# A nanobody against an NLP/P60 protein from Leadbetterella byssophila

The surface that concerned us lay on an NLP/P60 protein from Leadbetterella byssophila. It was made of an exposed loop, a helix bearing two glutamates, a patch of hydrophobic side chains and a lysine near the end of the chain. Covering it was a nanobody of 124 residues. All the structures and effects on binding described here came from computational prediction, and none from an experiment.

The target sequence was: MRKQILLIALVLFFASCKKNSAPAANKNQILPDIALRYKGTPYKYGGNTAQGMDCSGLVFRTFAELNRSFPRSSYEQAEIFPSVPQSQIREGDLLYFKIGKTKQINHTGIVTRVVNKETIMFIHSSSSAGVREDNLYSKYWAPKFVKATRPKI

The starting nanobody was: DVQLVESGGGLVQPGGSLRLSCAYSGSISSWGAIDWYRQAPGKERELVAGIFRLRRTKADSTNYADSVKGRFTISRDSAKNTVYLQMNSLKPEDTAVYYCNAVNFGRSRANEYWGQGTQVTVSS

Predicted complex (target, then binder):
Amino acid sequence: MRKQILLIALVLFFASCKKNSAPAANKNQILPDIALRYKGTPYKYGGNTAQGMDCSGLVFRTFAELNRSFPRSSYEQAEIFPSVPQSQIREGDLLYFKIGKTKQINHTGIVTRVVNKETIMFIHSSSSAGVREDNLYSKYWAPKFVKATRPKI
Amino acid sequence: DVQLVESGGGLVQPGGSLRLSCAYSGSISSWGAIDWYRQAPGKERELVAGIFRLRRTKADSTNYADSVKGRFTISRDSAKNTVYLQMNSLKPEDTAVYYCNAVNFGRSRANEYWGQGTQVTVSS
């Protein structure tokens, strides 16, 4: 039982610690981690930079950071990836909403945390407050929710 | 498997035009992206333009890097399995190897495919 067995046991222990920080095994965190860098960015219609961004601009910029193309408008973004049932929403999913009297999706965000069945946090660019996290199941957002989609990256 | 073959590169003077073609074979999901990238010597590969097929309407949605907006146009001819990049008002800084990229949705994750590239040189 040489250093190899101790190293294997130590690797399993350190692998557990490193596994909690391993990026390749947690693909669900890629988009949320990028988007969270923009928390606090002011709102700007048509914007997609750290100087200001709108809701679909945040999502567009998140994909641009991965050197990947994505549609600019929220209603087109909603048509790229497959929908997922609301009960299966997980971190990294995209959320789509209708705000106001509209037939078309006009708002979007990225799921950052699934806390429990009544609290799913998402990051988005709010027209009133800029880039922030809100709860999908809040009184304001829950009735506006249309669908979730799951990116494949 | 998806195979991508770029063509249409060449030498052109500043202000000139070229049209690149990306012929693709195999099964490409209409849900995936087909994109043009470029890589200048000593630089990282950068996205130039992308084309997406919308699920509901089957229409194409396009976007462009800021550096090429208004000068480049991406389009698709699905009957010919080809994506085009029309490049107008070319500048010396557009000199690069241009690559076609396709993303196909598999069961567990998206699969990414690259062509071999075509050289575009803009110089007087």
């Amino acid at each position: 039982m040489r250093k190899q067995i101790l190293l294997i046991a130590l690797v399993l222990f350190f692998a557990s610690c490193k596994k909690n920080s391993a990026p390749a095994a947690n693909k669900n965190q890629i988009l949320p981690d990028i988007a969270l860098r923009y928390k606090g960015t002011p709102y700007k219609y048509g914007g997609n930079t750290a100087q200001g961004m709108d809701c679909s601009g945040l999502v567009f910029r998140t994909f641009a950071e991965l050197n990947r193309s994505f549609p600019r408008s929220s209603y087109e973004q909603a048509e790229i990836f497959p929908s997922v049932p609301q009960s299966q929403i997980r971190e990294g999913d995209l959320l789509y909403f209708k705000i106001g009297k509209t037939k078309q999706i006009n708002h979007t965000g990225i799921v950052t945390r699934v806390v429990n069945k009544e609290t799913i946090m998402f990051i988005h660019s709010s027209s009133s407050a800029g880039v922030r996290e809100d709860n999908l199941y809040s009184k304001y957002w829950a009735p506006k929710f249309v669908k979730a989609t799951r990116p494949k990256i | 498997d998806v195979q991508l073959v770029e063509s249409g590169g060449g030498l052109v003077q500043p202000g000139g035009s070229l049209r690149l073609s990306c012929a693709y074979s195999g099964s490409i999901s209409s849900w995936g992206a087909i994109d043009w990238y470029r890589q200048a010597p000593g630089k990282e590969r950068e996205l130039v333009a992308g084309i997406f097929r919308l699920r509901r309407t089957k229409a194409d949605s396009t976007n462009y890097a800021d550096s090429v907006k208004g000068r480049f146009t991406i389009s698709r001819d699905s009957a010919k399995n080809t994506v085009y990049l029309q490049m107008n008002s070319l500048k010396p800084e557009d000199t690069a190897v241009y690559y076609c990229n396709a993303v196909n949705f598999g069961r567990s994750r998206a699969n990414e495919y690259w062509g071999q590239g075509t050289q575009v040189t803009v110089s007087s």

We number residues sequentially along each chain, without an antibody numbering scheme. At the start, the binder's framework and CDR1 lay along the target loop from Asn67 to Pro71. CDR2 reached the target's Glu76, Glu79 and Ile80, and CDR3 met its Phe81 and Lys152. A script chose the substitutions, and each mutant was built on and compared with the best design so far, which we call the template.

## The acidic helix and the terminal lysine

The first mutant was Arg53Ser/Leu54Tyr, in CDR2, and modeling suggested that the binder lost much of its affinity. Leu54 had rested against the target's Glu76 and Glu79, while Arg53 had only grazed Glu79. The mutant could not be placed on the target with confidence, so there were no new contacts to interpret. A tyrosine may have been too bulky beside the helix, but the loss of the arginine could also have mattered. The template stayed as it was.

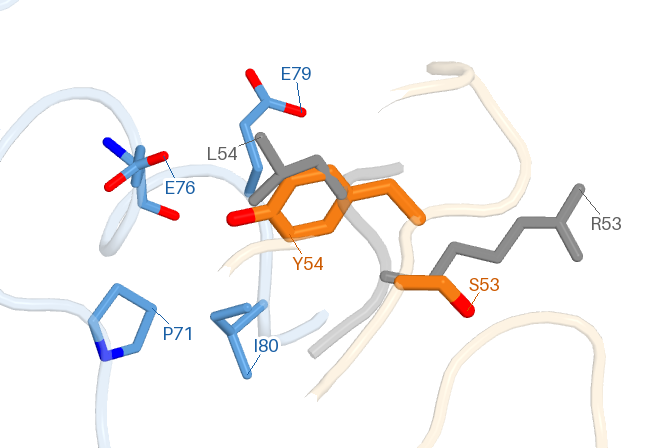
Arg53Ser/Leu54Tyr laid onto the earlier design's pose near the target's Pro71, Glu76, Glu79 and Ile80, with old side chains in gray, new ones in orange and target residues in blue. Each close-up shows one of several predicted models, with close polar atoms joined by dashes; the text follows the consensus of the predictions, so the two can differ.

Following Arg107Thr, in CDR3, the target was expected to be bound better than by the template. The arginine had hardly reached the target's Lys152, whereas the threonine made a hydrogen bond to it through the backbone. Removing a positive charge near a lysine plausibly let the loop settle closer. This mutant became the template.

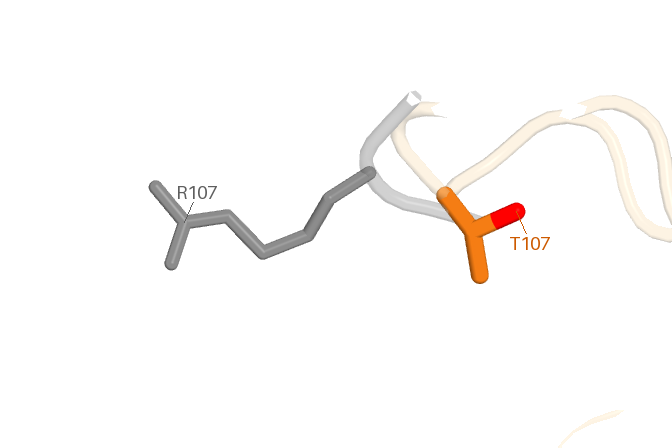
Arg107Thr in close-up, with no target residue near enough to be drawn.

Applied to this binder, Phe105Tyr, also in CDR3, was predicted to be beneficial. The phenylalanine had packed against the target's Ile80, Phe81 and Lys152. Tyrosine preserved that packing and added a backbone hydrogen bond to Lys152. A backbone bond does not use the new hydroxyl, so any effect of the hydroxyl on it was presumably indirect. We carried Tyr105 forward.

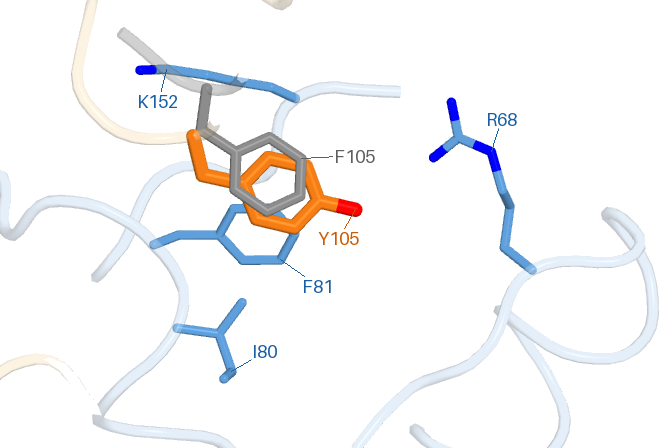
Phe105Tyr beside the target's Arg68, Ile80, Phe81 and Lys152.

For Leu54Lys/Ala110Arg, spanning CDR2 and CDR3, the computed outcome against the template was negative. Lys54 formed a salt bridge with the target's Glu76 and still lay against Glu79. But where Ala110 had packed on the target's Lys152, Arg110 found no stable partner. Charge repulsion there may have outweighed the salt bridge, though the two effects could not be separated. Neither substitution was kept.

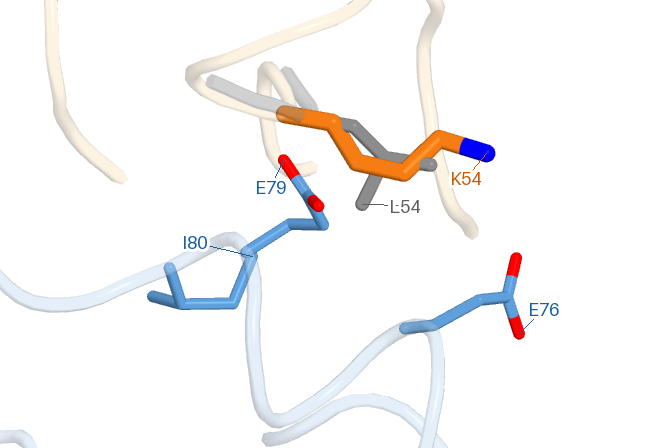
Leu54Lys beside the target's Glu76, Glu79 and Ile80.

Modeling suggested that, upon Gly106Thr in CDR3, the binder retained about the same affinity. Both residues only brushed the target's Lys152. The loop apparently tolerated a branched side chain here without finding a use for it, and the template kept its glycine.

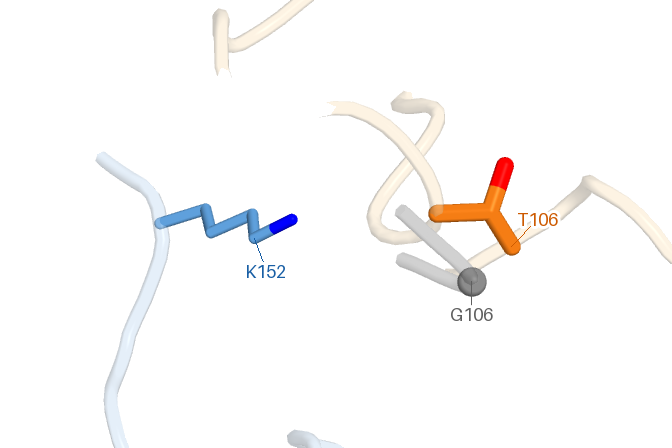
Gly106Thr near the target's Lys152.

## Around Ile80 and Glu79

With Ala33Ser/Tyr105Trp, the target was predicted to be bound less well than by the template. In CDR1, Ala33 had lightly touched the target's Ser69, and serine made no lasting contact. Trp105 held on to the target's Phe81 and Lys152, including the backbone hydrogen bond, but no longer packed on Ile80. The larger ring may have fitted this patch poorly, although the serine could have shared the blame. We set the pair aside.

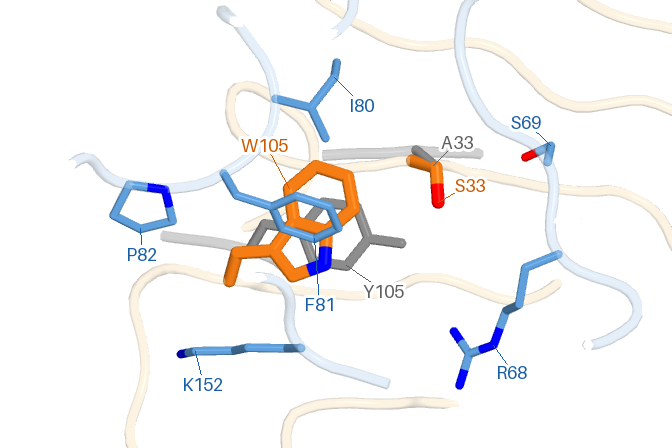
Ala33Ser/Tyr105Trp among the target's Arg68, Ser69, Ile80, Phe81, Pro82 and Lys152.

The next pair, Ala33Ile/Arg56Ser, was predicted to help binding. Isoleucine reached the target's Ile80, making a hydrophobic contact that alanine had not. In CDR2, Ser56 exchanged the arginine's salt bridge with the target's Glu79 for a side-chain hydrogen bond and kept the backbone one. The binder's Arg55 gained a backbone hydrogen bond to Glu79, while its Asn63 stopped packing on the target's Phe60. Better packing and a short donor close to the glutamate were both plausible causes, and the two substitutions entered the template together.

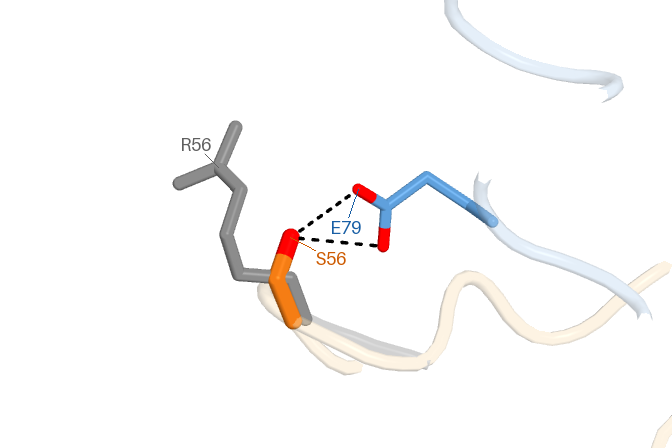
Arg56Ser beside the target's Glu79.

Phe52Gln/Ser56Asn, both in CDR2, gave a computed outcome that was unfavorable for binding. Phe52 had lain across the target's Ser69, Phe70, Pro71 and Ile80. Glutamine hydrogen-bonded to Ser69 and still touched the others, but a polar amide was probably a poor replacement for a ring on so hydrophobic a surface. Asn56 kept the backbone bond to the target's Glu79, while its side chain merely packed there. The binder's Ser61 and Asn63 gained packing on the target's Pro71 and Phe60, respectively, but this did not compensate, and the template was unchanged.

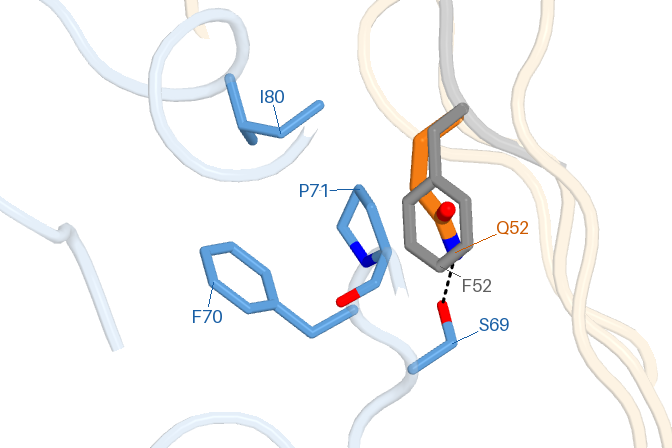
Phe52Gln with the target's Ser69, Phe70, Pro71 and Ile80, the old binder laid onto the new pose.

Upon Ser56Ala/Tyr105Phe, modeling suggested a large loss of affinity. Each substitution removed a hydroxyl. Ala56 lost the serine's hydrogen bonds to the target's Glu79, neighboring Arg55 lost a backbone bond to the same residue, and the pose shifted. Phe105 still packed on the target's Ile80, Phe81 and Lys152, and even made a backbone bond to Lys152, showing that this bond did not require tyrosine. The contacts pointed toward position 56, without proving it responsible. We discarded this mutant.

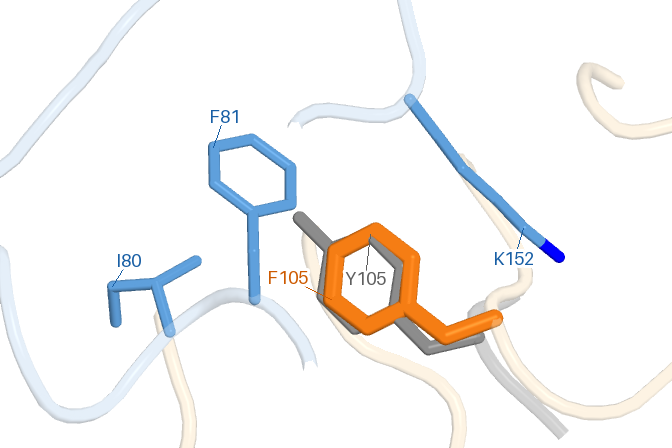
Tyr105Phe beside the target's Ile80, Phe81 and Lys152.

## The flanks of CDR3

Following Val103Gln/Asn104Met, the target was expected to be bound about as well as by the template. Val103 had grazed the target's Arg68, and glutamine grazed both Arg68 and Lys152. Neither residue at 104 made a steady contact. The binder's Asn63 regained its packing on the target's Phe60, but the substituted side chains seemed too peripheral to contribute, and they were not retained.

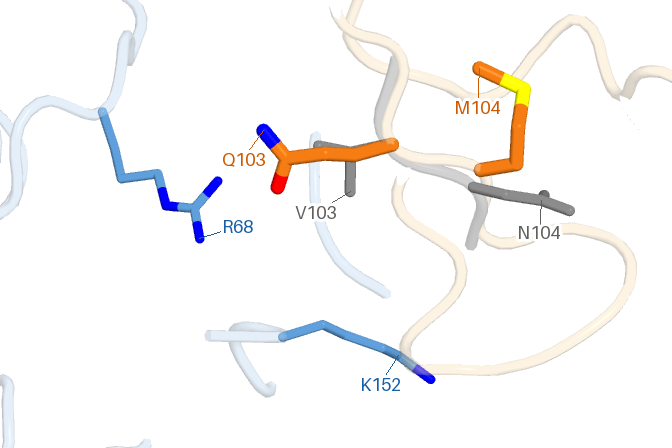
Val103Gln/Asn104Met near the target's Arg68 and Lys152.

On its own, Asn104Arg was predicted to be strongly detrimental. The arginine made only a glancing contact with the target's Lys152, where asparagine had made no steady one, and Asn63 again packed on the target's Phe60. These contacts did not explain so large a loss. Since methionine had been tolerated in the previous pair, positive charge near Lys152 was a more likely cause than length. Asn104 stayed.

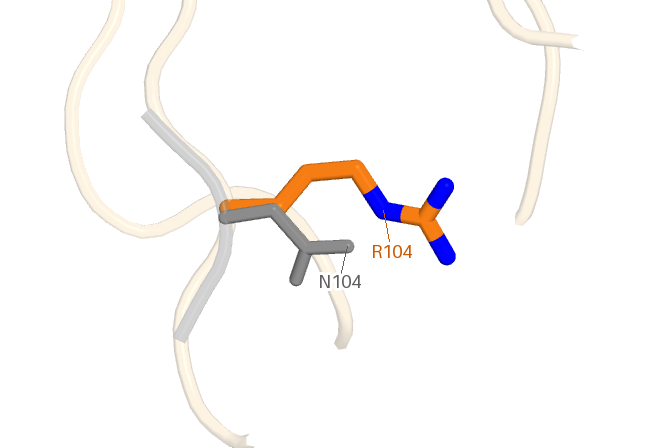
Asn104Arg in close-up, with no target residue within drawing range.

For Asn111Asp, the computed outcome was essentially flat. Aspartate kept the asparagine's packing on the target's Lys152 and added a salt bridge to it. An exposed ion pair often gains little once the cost of shedding water is paid, which may have been the case here. The template did not change.

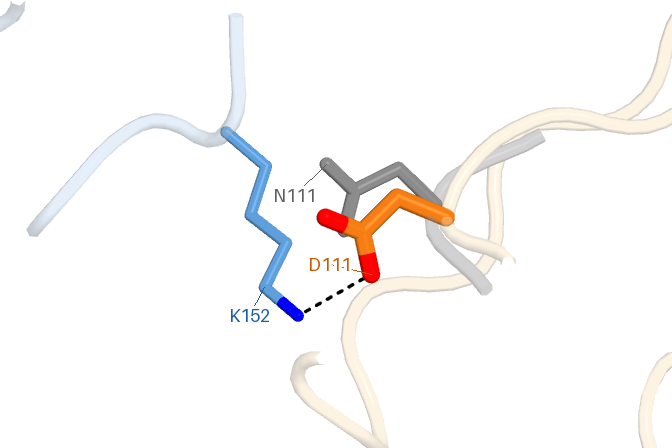
Asn111Asp beside the target's Lys152.

## The Arg68–Ser69 loop and its surroundings

Modeling suggested that, upon Asp35Asn/Leu54Ile, the binder gained affinity. In CDR1, Asn35 preserved the hydrogen bond to the target's Ser69 without the charge. Ile54 packed on the target's Glu76 but no longer on Glu79. Elsewhere, the binder's Asn63 recovered its contact with Phe60, its Tyr37 stopped packing on Asn67, and its Arg55 lost both packing and a backbone-to-backbone bond with Glu79. These contacts offered no clear explanation, although a neutral amide may have been easier to bury than a carboxylate. Both substitutions joined the template.

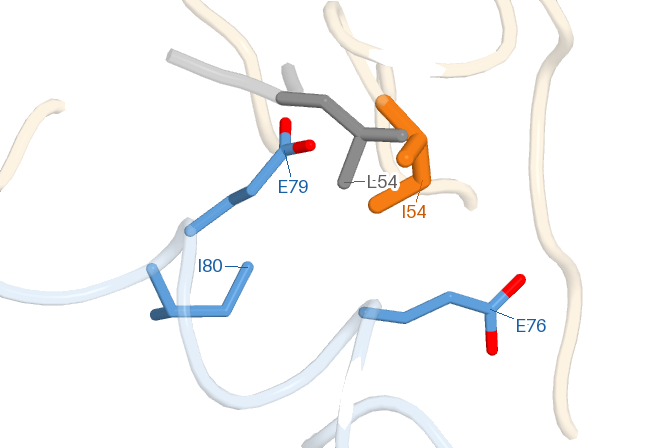
Leu54Ile beside the target's Glu76, Glu79 and Ile80.

With Tyr105Phe, this time alone, the target was predicted to be bound worse than by the template. In this template, Tyr105 hydrogen-bonded to the target's Arg68. Phenylalanine lost that bond and the packing on Ile80, keeping only Phe81 and Lys152, and the binder's Ser108 lost its backbone bond to Lys152. The binder's Tyr37 gained packing on Asn67, as did Ile54 and Arg55 on Glu79, but not enough to make up the difference. The hydroxyl appeared to help position the ring and its loop, and tyrosine stayed.

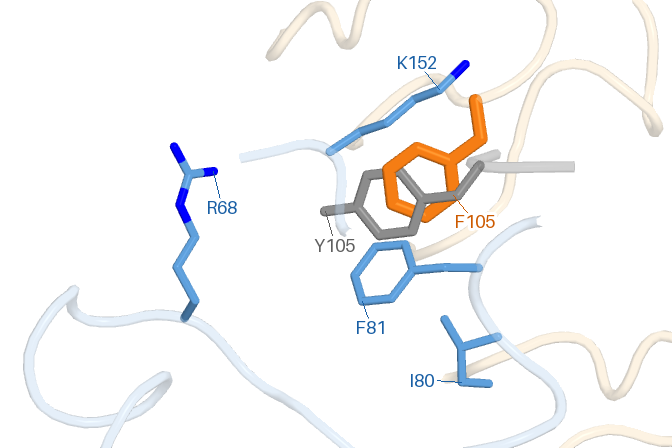
Tyr105Phe among the target's Arg68, Ile80, Phe81 and Lys152.

Applied to the same template, Asn35Phe was predicted to harm binding severely. The ring packed on the target's Ser69 but could not replace the hydrogen bond. The pose shifted, and the binder's Leu47 lost its backbone bond to Asn67, Asn63 its packing on Phe60, and Tyr105 its bond to Arg68. Ile54 and Arg55 picked up contact with the target's Glu79. A bulky residue here probably pushed the framework away from the target loop, and we kept the asparagine.

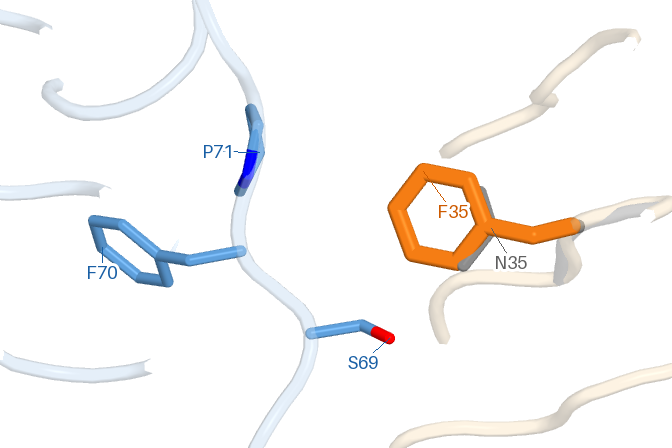
Asn35Phe with the target's Ser69, Phe70 and Pro71, the old binder laid onto the new pose.

For Ser108Tyr/Arg109Tyr, in CDR3, the computed outcome was strongly negative. Tyr108 kept the serine's backbone bond to the target's Lys152, while Tyr109 lost the arginine's faint contact with it. The binder's Ala110 came off Lys152, and its Tyr105 lost the bond to Arg68. Its Glu112 formed a salt bridge with Arg68, and Ile54 packed on Glu79. Adjacent aromatic rings may have rearranged CDR3, and neither was carried forward.

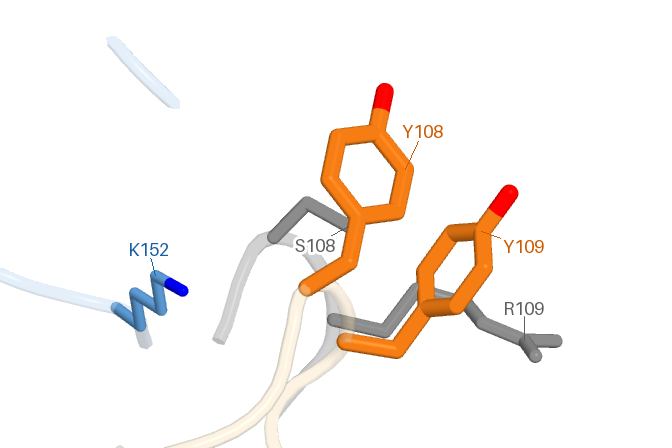
Ser108Tyr/Arg109Tyr near the target's Lys152, the old binder laid onto the new pose.

## The interface as a whole

The best design overall was Ala33Ile/Asp35Asn/Leu54Ile/Arg56Ser/Phe105Tyr/Arg107Thr. It was predicted to bind far better than the starting nanobody, with a confidently modeled interface.

Its sequence was: DVQLVESGGGLVQPGGSLRLSCAYSGSISSWGIINWYRQAPGKERELVAGIFRIRSTKADSTNYADSVKGRFTISRDSAKNTVYLQMNSLKPEDTAVYYCNAVNYGTSRANEYWGQGTQVTVSS

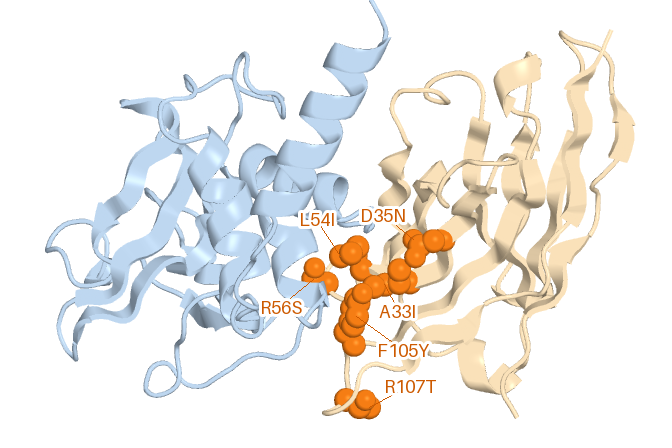
The whole final complex, with the target in pale blue, the binder in pale orange and the side chains that differ from the start as orange spheres.

So what did the predictions favor against this target? On its hydrophobic patch, they favored the binder's Phe52 over Phe70, Pro71 and Ile80, with Ile33 also against Ile80. The best-supported choice was tyrosine at 105, whose ring covered the target's Ile80, Phe81 and Lys152 while it hydrogen-bonded to Arg68. Along the target loop, the binder's Tyr37, Arg45, Leu47 and Asn63 supplied hydrogen bonds involving backbone atoms and were never varied, and position 35 suited a small polar partner for Ser69.

At the acidic helix, the favored arrangement put an aliphatic side chain at binder position 54 and Ser61 against Glu76, with a short hydroxyl-bearing residue at 56 against Glu79. The evidence for 33, 52, 54 and 56 came only from paired substitutions. Around the target's Lys152, the predictions favored small, neutral residues, with Thr107 and Ser108 offering backbone hydrogen bonds and Ala110 packing closely.

They disfavored arginine at binder positions 104 and 107 and a ring at 35. Less certainly, they also disfavored arginine at 110, tryptophan at 105 and tyrosines at 54, 108 and 109. A new salt bridge was not enough: no mutant that gained one was predicted to bind better than its template.